# Substitutions in an antibody Fv against a BrnT family toxin

The target was a bacterial BrnT family toxin.

Target sequence: MEFEWNSSKERINHKKHGIWFDEAKTCWSDSHSLEFYDEPHSQSEDRFLKLGYSLKGRLLMTSFCERVHGNTIRLISSRRATDKERRFYEERI

Starting Fv, numbered sequentially along each chain: VH: EVQLVESGGGLVQPGRSLRLSCTASGFTFSNFIMSWVRQAPGKGLEWVAEIWPKKHDGHTEYAESVKGRFTISRDDSKSIVYLQMNSLRTEDTALYYCTRFTIVIDDETDDLHIHIDVWGKGTTVTVSS VL: DIQMTQSPSSVSASVGDRVTITCRASQSIDDDLNWYQQKPGKAPKLLIYAASRLQSGVPSRFSGSGSGTDFTLTISSLQPEDFASYFCQQTIAYPYTFGGGTKVEME

The predicted pose of the binder on its target:
């Protein structure tokens, strides 16, 4: 599994949310993470959201799409989960 | 066009079993949370069960009133969601709706919301002696 | 379980009337409140999600407001096709409970 992203968008994401995509990709190691379809943003390609813990121990909401038949994950944005999203995650584990 | 079509309802005696099916079309079924909501005659709506996409090992949740008796499952290759109803009781009598849940992140608040955006026409289950 | 109490249980109104329906949660649900319309013999249909967000294709005469425990659905000018039952639903916590419904009838 490979990860890719636009470095300029990563810098914008870090300025806005305080999250580097090197951290965000570690959410794929959370075996309890939740993934769901982001239909409103899936106009030209399917977009998904991952709600999962990074290896730094932060619960993140990460927007991504899949490339090369799911072999590559393209990261689009990532932020800390809200208190409501944390409760959502906790109720489903 | 997005459609959900339920089948398998009928009249059954208490203690017996019944399996409902819901055939989906017009959308990528494997991406969506699917659920069952029931409506007893002349009464309100009750959420019954849900099943997540197989990426989540088919995570399921149940209303306490049906937990241990009902099992929700899905077949993504056929775009079908099932509800296996065992040990049926008279209080399970209802019109059973297949539903599609959608999760949305509000662009302004960056917060998560869940709702039912598609309902089937329902299939009637009557549990009577 | 979070109880959802709707009022009134029914309302008689005429075309052109402003109709207001309320929904109260037994504990805070933030803005995780949905409104559905159900016409006789038909399945429910989503009107409003997240307390105030209008679903695509729903007429602008429908609006929702509130947060926390108290929520309102308003029909600014009732149309003939709006005679139906209306249900609220919370989705902050399992089980996703519905209100008891409000039937809007022709006067």
């Amino acid at each position: 599994m490979e990860f890719e992203w636009n470095s300029s968008k990563e810098r914008i994401n870090h300025k806005k949310h305080g999250i580097w995509f090197d951290e965000a990709k570690t959410c794929w190691s959370d075996s309890h993470s939740l993934e769901f379809y982001d239909e409103p943003h899936s106009q030209s390609e399917d977009r998904f959201l991952k709600l999962g813990y990074s290896l730094k121990g932060r619960l993140l909401m990460t927007s991504f799409c899949e490339r090369v038949h799911g072999n590559t994950i393209r990261l689009i944005s990532s932020r800390r989960a809200t208190d409501k999203e944390r409760r959502f995650y906790e109720e489903r584990i | 066009e997005v459609q959900l079509v339920e089948s398998g309802g009928g009249l059954v005696q208490p203690g017996r079993s019944l399996r409902l099916s819901c055939t989906a079309s017009g959308f990528t079924f494997s991406n969506f949370i699917m659920s069952w909501v029931r409506q007893a005659p002349g009464k309100g709506l009750e959420w019954v069960a849900e099943i997540w996409p197989k990426k989540h090992d088919g995570h399921t949740e149940y209303a306490e009133s049906v937990k241990g008796r009902f099992t929700i499952s899905r077949d993504d290759s056929k775009s079908i969601v099932y509800l296996q109803m065992n040990s049926l009781r008279t209080e399970d009598t209802a019109l059973y709706y297949c539903t599609r849940f959608t999760i949305v992140i509000d662009d302004e608040t960056d917060d998560l919301h869940i709702h039912i955006d598609v309902w089937g026409k329902g299939t009637t289950v009557t549990v009577s002696s | 379980d979070i109880q959802m109490t709707q009022s009134p249980s029914s309302v008689s109104a005429s075309v052109g009337d402003r109709v207001t329906i309320t929904c109260r949660a037994s504990q805070s649900i933030d803005d995780d409140l949905n409104w559905y319309q159900q016409k006789p013999g038909k399945a429910p249909k989503l009107l409003i999600y997240a307390a105030s967000r209008l679903q695509s294709g729903v007429p602008s005469r429908f609006s929702g407001s509130g947060s926390g425990t108290d929520f309102t659905l308003t029909i600014s000018s009732l149309q003939p096709e709006d005679f139906a039952s209306y249900f609220c639903q919370q989705t902050i916590a399992y089980p996703y409970t519905f209100g008891g419904g409000t039937k809007v009838e022709m006067e």

All structures and binding outcomes came from computed models of the complex, not from measurements.

## Candidate 1

With heavy-chain p.Ile103Ala and p.Asp111Leu, the predicted association with the target deteriorated, and the starting design remained the reference. Ile103 had rested against target Phe36, while Asp111 had hydrogen-bonded to target Thr82 and paired with Lys84, albeit near the like-charged Glu85. The candidate could not be placed reliably, so lost hydrophobic bulk, lost polar bonds or both may have been responsible.

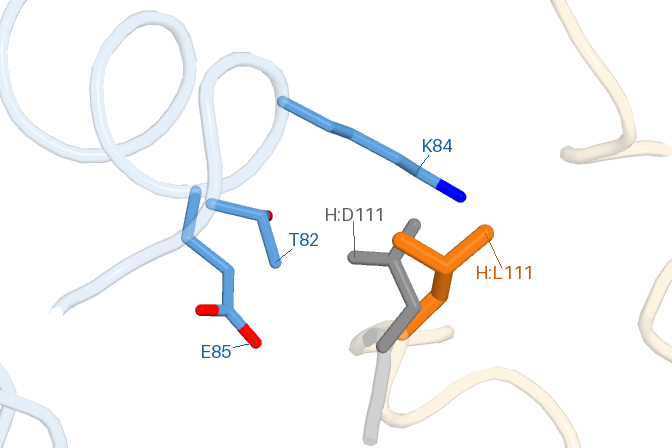
Heavy-chain p.Asp111Leu, with the old side chain in gray, the new one in orange and target Thr82, Lys84 and Glu85 in blue. Each close-up shows one of several predicted models, with close polar atoms joined by dashes; the text follows the consensus of the predictions, so the two can differ.

## Candidate 2

After heavy-chain p.His56Arg and light-chain p.Ala93Ser, the binder showed a predicted gain in affinity and became the reference. His56 had hydrogen-bonded to the backbone of target Ser33 and Glu35; the longer, cationic arginine instead formed a salt bridge with Glu35, which heavy-chain Lys55 gave up. Light-chain residue 93 still only grazed target Glu91, but neighboring Tyr94 gained packing and a backbone hydrogen bond there. Together, these changes apparently outweighed losses that included the salt bridge from heavy-chain Arg100 to target Glu39.

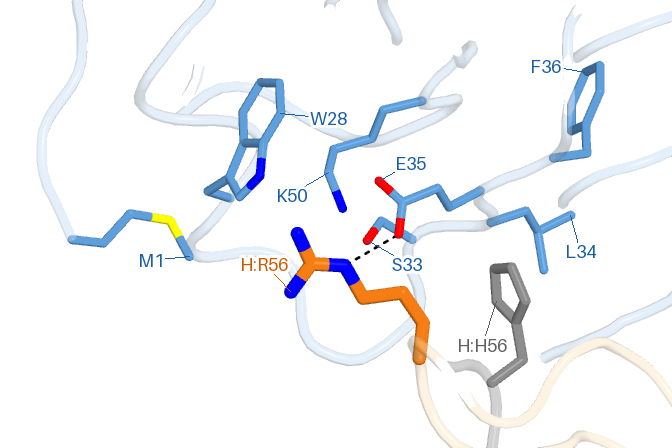
Heavy-chain p.His56Arg beside target Ser33, Leu34 and Glu35.

## Candidate 3

Once heavy-chain p.Leu112Phe was in the sequence, predicted affinity was lower, and leucine was retained. The ring kept leucine's contacts with target Lys84, Glu85 and Phe88 and also reached Phe36. Elsewhere, heavy-chain Phe32 met target Glu39, while light-chain Tyr94 lost its packing against target Glu91. These contacts did not clearly explain the decline.

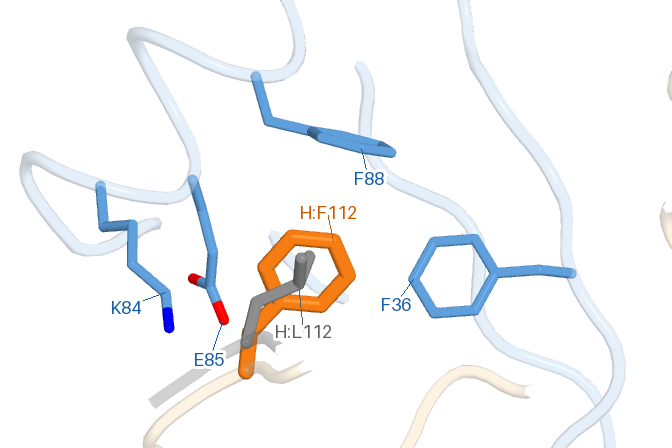
Heavy-chain p.Leu112Phe among target Phe36, Lys84, Glu85 and Phe88.

## Candidate 4

In the mutant carrying heavy-chain p.Leu112Tyr and light-chain p.Ser93Tyr, modelled binding was greatly diminished, and neither substitution was kept. Leu112 had lain against target Glu85 and Phe88, whereas Ser93 had hardly reached target Glu91. No dependable binding geometry emerged. Burying a hydroxyl at 112 or crowding at 93 could have been costly.

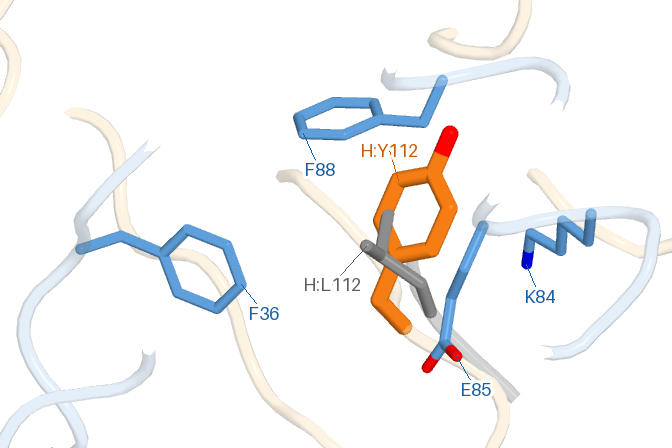
Heavy-chain p.Leu112Tyr with target Phe36, Lys84, Glu85 and Phe88.

## Candidate 5

Heavy-chain p.Ile33Trp seemed to hurt predicted binding and was set aside. Isoleucine had made no consistent target contact. The indole reached target Phe88, but heavy-chain Trp52 lost its hold on target Phe36 and Phe88, and heavy-chain Leu112 lost its backbone hydrogen bond to target Lys84. In this background, the large ring may have displaced more useful contacts than it supplied.

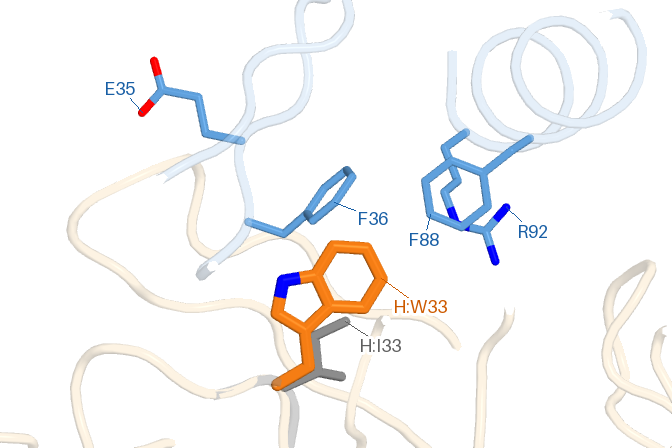
Heavy-chain p.Ile33Trp near target Phe36, Phe88 and Arg92.

## Candidate 6

For heavy-chain p.Asn31Val with light-chain p.Ser93Lys, computed affinity came out about even with the reference, which stood. Valine covered target Tyr37 and Phe48 as asparagine had. Lys93 lay against target Glu91 without forming a salt bridge, and heavy-chain Trp52 lost contact with target Phe36, possibly offsetting any benefit.

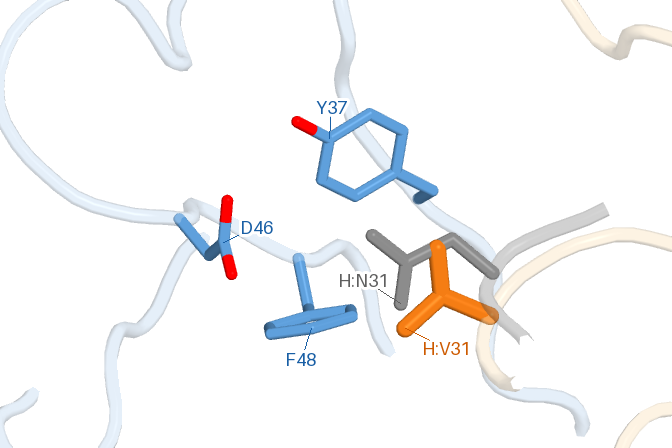
Heavy-chain p.Asn31Val beside target Tyr37, Asp46 and Phe48.

## Candidate 7

With heavy-chain p.Lys55Val and light-chain p.Ser93Gly, the modelled association seemed to hold, and the reference was unchanged. Valine gave up lysine's salt bridge with target Glu66 and found no lasting replacement, while glycine, like serine, only brushed target Glu91. The bridge probably contributed little, as is common when water competes for charged groups.

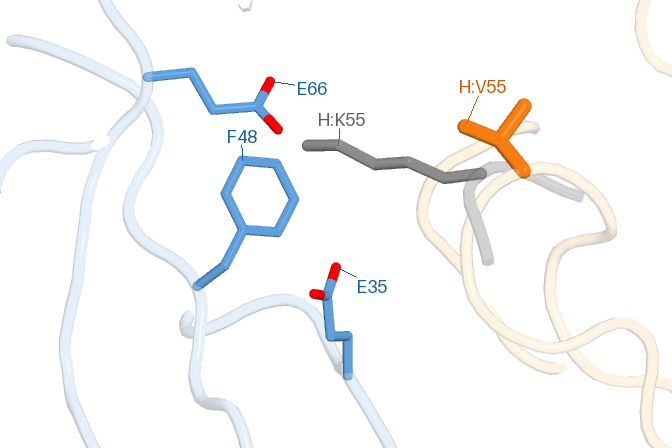
Heavy-chain p.Lys55Val with target Glu35, Phe48 and Glu66.

## Candidate 8

After heavy-chain p.Ile105Tyr and light-chain p.Tyr94Asp, the binder showed a large predicted loss in affinity and was discarded. Ile105 had nestled against target Phe36, Leu49 and Met61, and Tyr94 had packed and hydrogen-bonded with target Glu91 and Arg92. The new complex was too uncertain to interpret. Tyrosine may have fitted the hydrophobic patch poorly, or aspartate may have sacrificed packing while bringing negative charge toward Glu91.

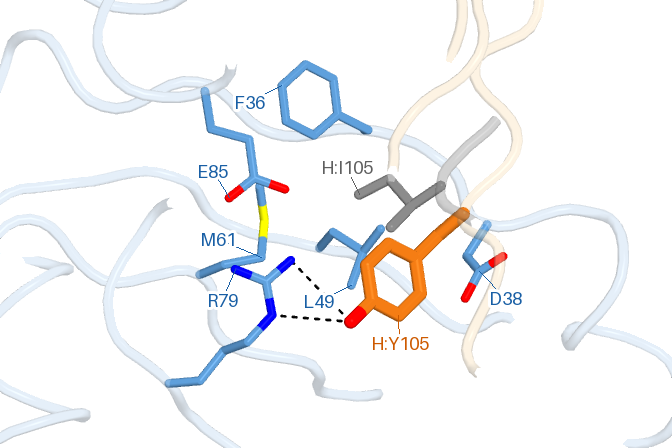
Heavy-chain p.Ile105Tyr with target Phe36, Leu49 and Met61.

## Candidate 9

Once heavy-chain p.Arg56Ile and p.Ile103Tyr were introduced, expected affinity was far lower, so the reference stayed. Arg56 had paired with target Glu35, and Ile103 had contacted target Phe36. Isoleucine could not preserve the salt bridge, and tyrosine may have been too bulky at 103, but no trustworthy model of the complex was obtained to support either explanation.

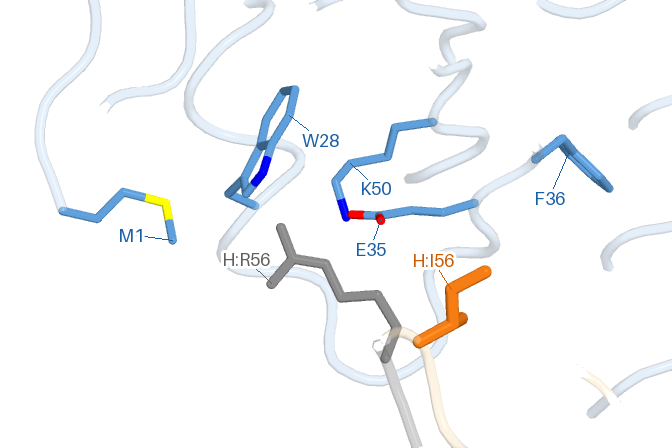
Heavy-chain p.Arg56Ile with target Glu35, Phe36 and Lys50.

## Candidate 10

In the heavy-chain p.Phe32Lys and p.Asp110Gln mutant, predicted binding was roughly preserved, and the pair was not adopted. Residue 32 exchanged packing against target Tyr37 for a salt bridge with Glu39. Residue 110 stayed against target Arg79 but lost its ionic bond, so the gains and losses may have cancelled.

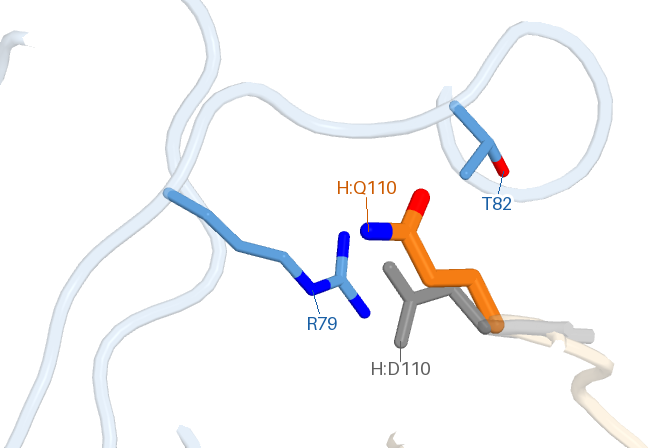
Heavy-chain p.Asp110Gln beside target Arg79 and Thr82.

## Candidate 11

Light-chain p.Tyr94Leu seemed to help predicted binding and entered the reference. Leucine retained the backbone hydrogen bond to target Glu91 and the packing against Glu91 and Arg92, losing only tyrosine's hydrogen bond to Arg92. No new contact accounted for the gain, though a compact hydrophobe may have better suited the aliphatic stems of those charged residues.

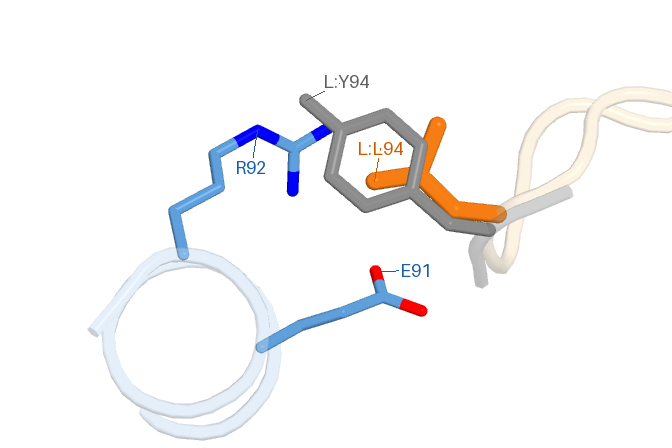
Light-chain p.Tyr94Leu against target Glu91 and Arg92.

## Candidate 12

The computed affinity of the heavy-chain p.Asn31Asp and p.Phe32Pro variant came out far behind the reference, and both substitutions were dropped. Asp31 still lay against target Tyr37 and Phe48 but placed a negative charge near Asp46. Pro32 lost phenylalanine's contacts with target Tyr37 and Glu39. Charge repulsion, lost packing and proline's constraint on the loop were all plausible causes.

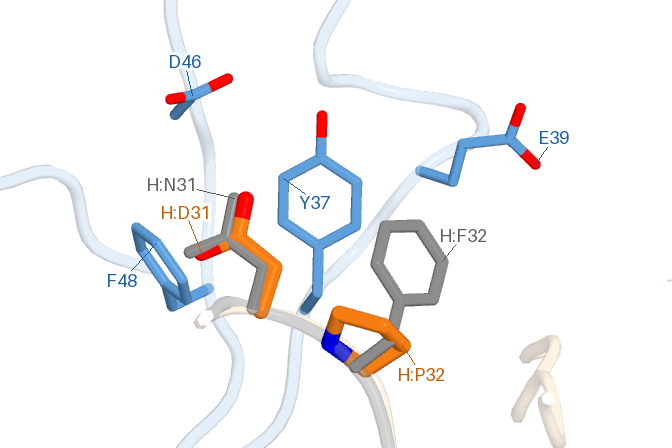
Heavy-chain p.Asn31Asp and p.Phe32Pro with target Tyr37, Glu39, Asp46 and Phe48.

## Candidate 13

With heavy-chain p.Ile33Trp, now alongside light-chain Leu94, the predicted association deteriorated, and the reference was kept. Unlike isoleucine, tryptophan touched target Phe88, but heavy-chain Arg56 and Ile105 lost contact with target Phe48 and Phe36, respectively. The added bulk again appeared to unsettle packing elsewhere.

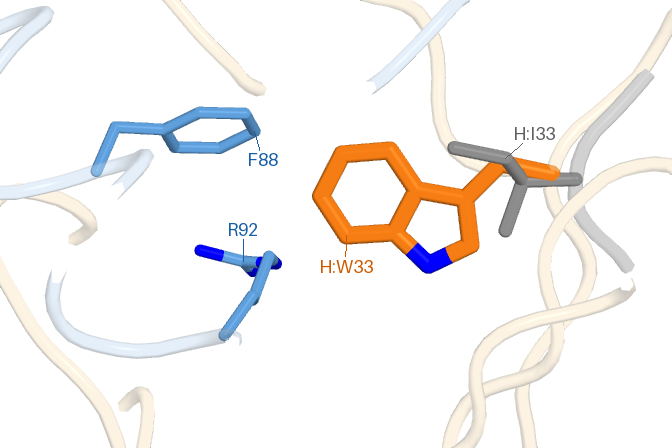
Heavy-chain p.Ile33Trp near target Phe88 and Arg92.

## Candidate 14

After heavy-chain p.Ile105Met and light-chain p.Ser93His, the binder showed a loss in modelled affinity and was not carried forward. Residue 105 shifted from target Phe36 to Leu49, while heavy-chain Leu112 picked up the Phe36 contact. His93 packed and hydrogen-bonded with target Glu91, which serine had only skimmed, but light-chain Leu94 lost its packing there. The new contacts may have been poorer than those they replaced.

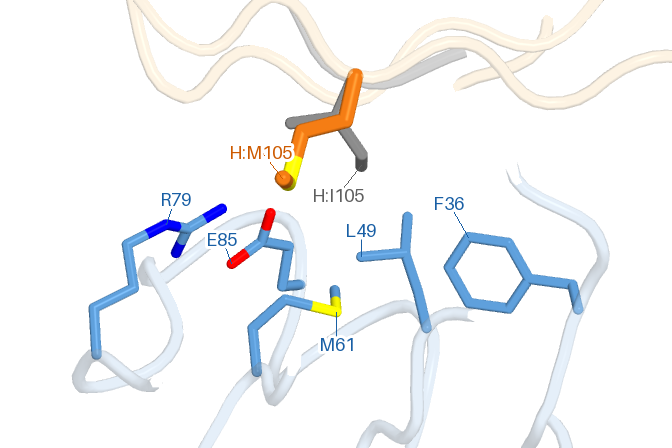
Heavy-chain p.Ile105Met among target Phe36, Leu49 and Met61.

## Candidate 15

Once heavy-chain p.Asn31Trp and p.Leu112Phe were in the sequence, predicted affinity was higher, and this candidate became the reference. Trp31 kept the contacts with target Tyr37 and Phe48 and extended to Asp46. Phe112 retained target Glu85 and Phe88, adding packing against Phe36 and Lys84 and a backbone hydrogen bond to the latter. Heavy-chain Ile103 and Ile105 also reached target Phe88 and Met61, respectively.

Broader hydrophobic coverage plausibly helped. Because p.Leu112Phe alone had fared worse in candidate 3, the gain may have come from Trp31 or depended on the combination, which now included light-chain Leu94.

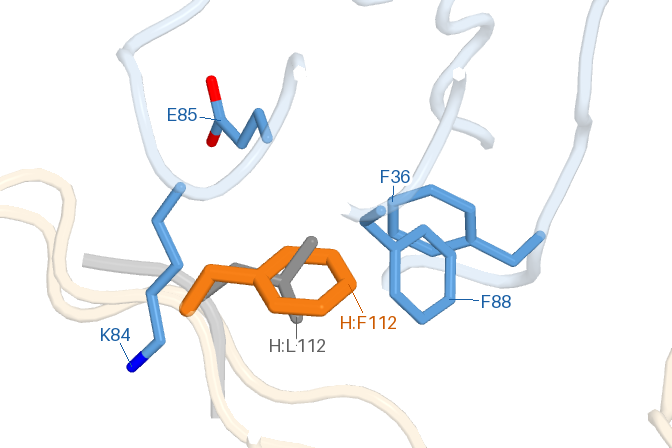
Heavy-chain p.Leu112Phe among target Phe36, Lys84, Glu85 and Phe88.

## Candidate 16

When heavy-chain p.Ile33Trp was added to this reference, computed binding was enhanced, and the substitution was adopted. Where isoleucine had made no stable contact, the indole now spanned target Phe36 as well as Phe88, and heavy-chain Phe112 reached target Met61. Heavy-chain Ile103 and Ile105 surrendered their newly gained contacts, and heavy-chain Arg56 lost a salt bridge with target Glu66.

In candidates 5 and 13, the same ring had reached only Phe88. Heavy-chain Trp31, Phe112 or both had probably reshaped the interface enough to accommodate it.

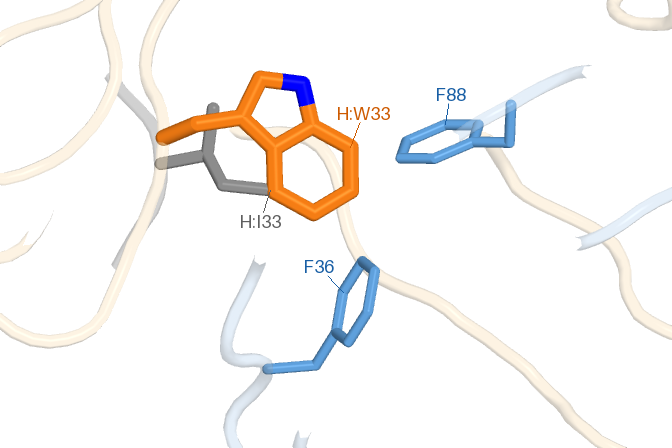
Heavy-chain p.Ile33Trp beside target Phe36 and Phe88.

## Candidate 17

Heavy-chain p.Phe32Tyr with p.Val104Thr seemed to hurt predicted binding, and the reference stood. Residue 32 still rested on target Tyr37, and residue 104 still lacked a persistent target contact. Heavy-chain Ile103 regained target Phe88, but heavy-chain Trp33 and Phe112 both parted from target Phe36. The added hydroxyls may have disturbed this aromatic cluster indirectly.

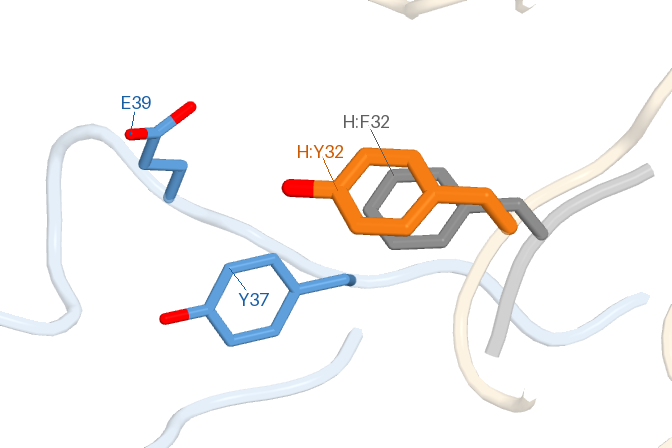
Heavy-chain p.Phe32Tyr beside target Tyr37 and Glu39.

## Overall result and design preferences

Candidate 16 was the best design, with a confidently modelled interface and predicted binding far better than the start. It carried heavy-chain p.Asn31Trp, p.Ile33Trp, p.His56Arg and p.Leu112Phe, with light-chain p.Ala93Ser and p.Tyr94Leu.

Final sequence: VH: EVQLVESGGGLVQPGRSLRLSCTASGFTFSWFWMSWVRQAPGKGLEWVAEIWPKKRDGHTEYAESVKGRFTISRDDSKSIVYLQMNSLRTEDTALYYCTRFTIVIDDETDDFHIHIDVWGKGTTVTVSS VL: DIQMTQSPSSVSASVGDRVTITCRASQSIDDDLNWYQQKPGKAPKLLIYAASRLQSGVPSRFSGSGSGTDFTLTISSLQPEDFASYFCQQTISLPYTFGGGTKVEME

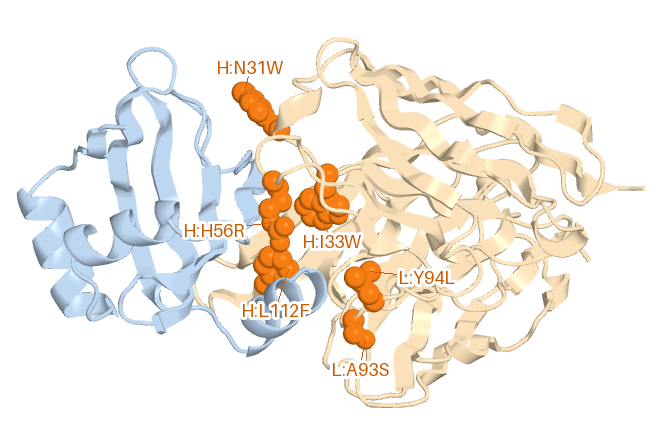
The final complex, with the target in pale blue, the binder in pale orange and side chains that differ from the start as orange spheres.

The predictions favored a hydrophobic center over target Phe36 and Phe88, built from heavy-chain Trp33, Trp52, Ile103 and Phe112, with heavy-chain Trp31 covering target Tyr37 and Phe48. Context mattered, since Trp33 helped only after Trp31 and Phe112 were present.

Around that center, the favored design set acidic side chains against target Arg79 (heavy-chain Asp110) and Lys84 (heavy-chain Asp111, light-chain Asp31 and Asp32). Heavy-chain position 56 suited arginine, which in the final model hydrogen-bonded to the target backbone at His32, Ser33 and Arg92 instead of pairing with Glu35. Light-chain position 94 favored leucine against target Glu91 and Arg92, whereas heavy-chain Lys55 appeared dispensable.

The changes to avoid were tested only in pairs, so their individual costs remained uncertain. With that caveat, the predictions disfavored aspartate near target carboxylates (heavy-chain 31, light-chain 94), aromatic rings at light-chain 93 and, in the heavy chain, proline at 32, loss of Ile103 and Asp111, and tyrosine at 103, 105 or 112.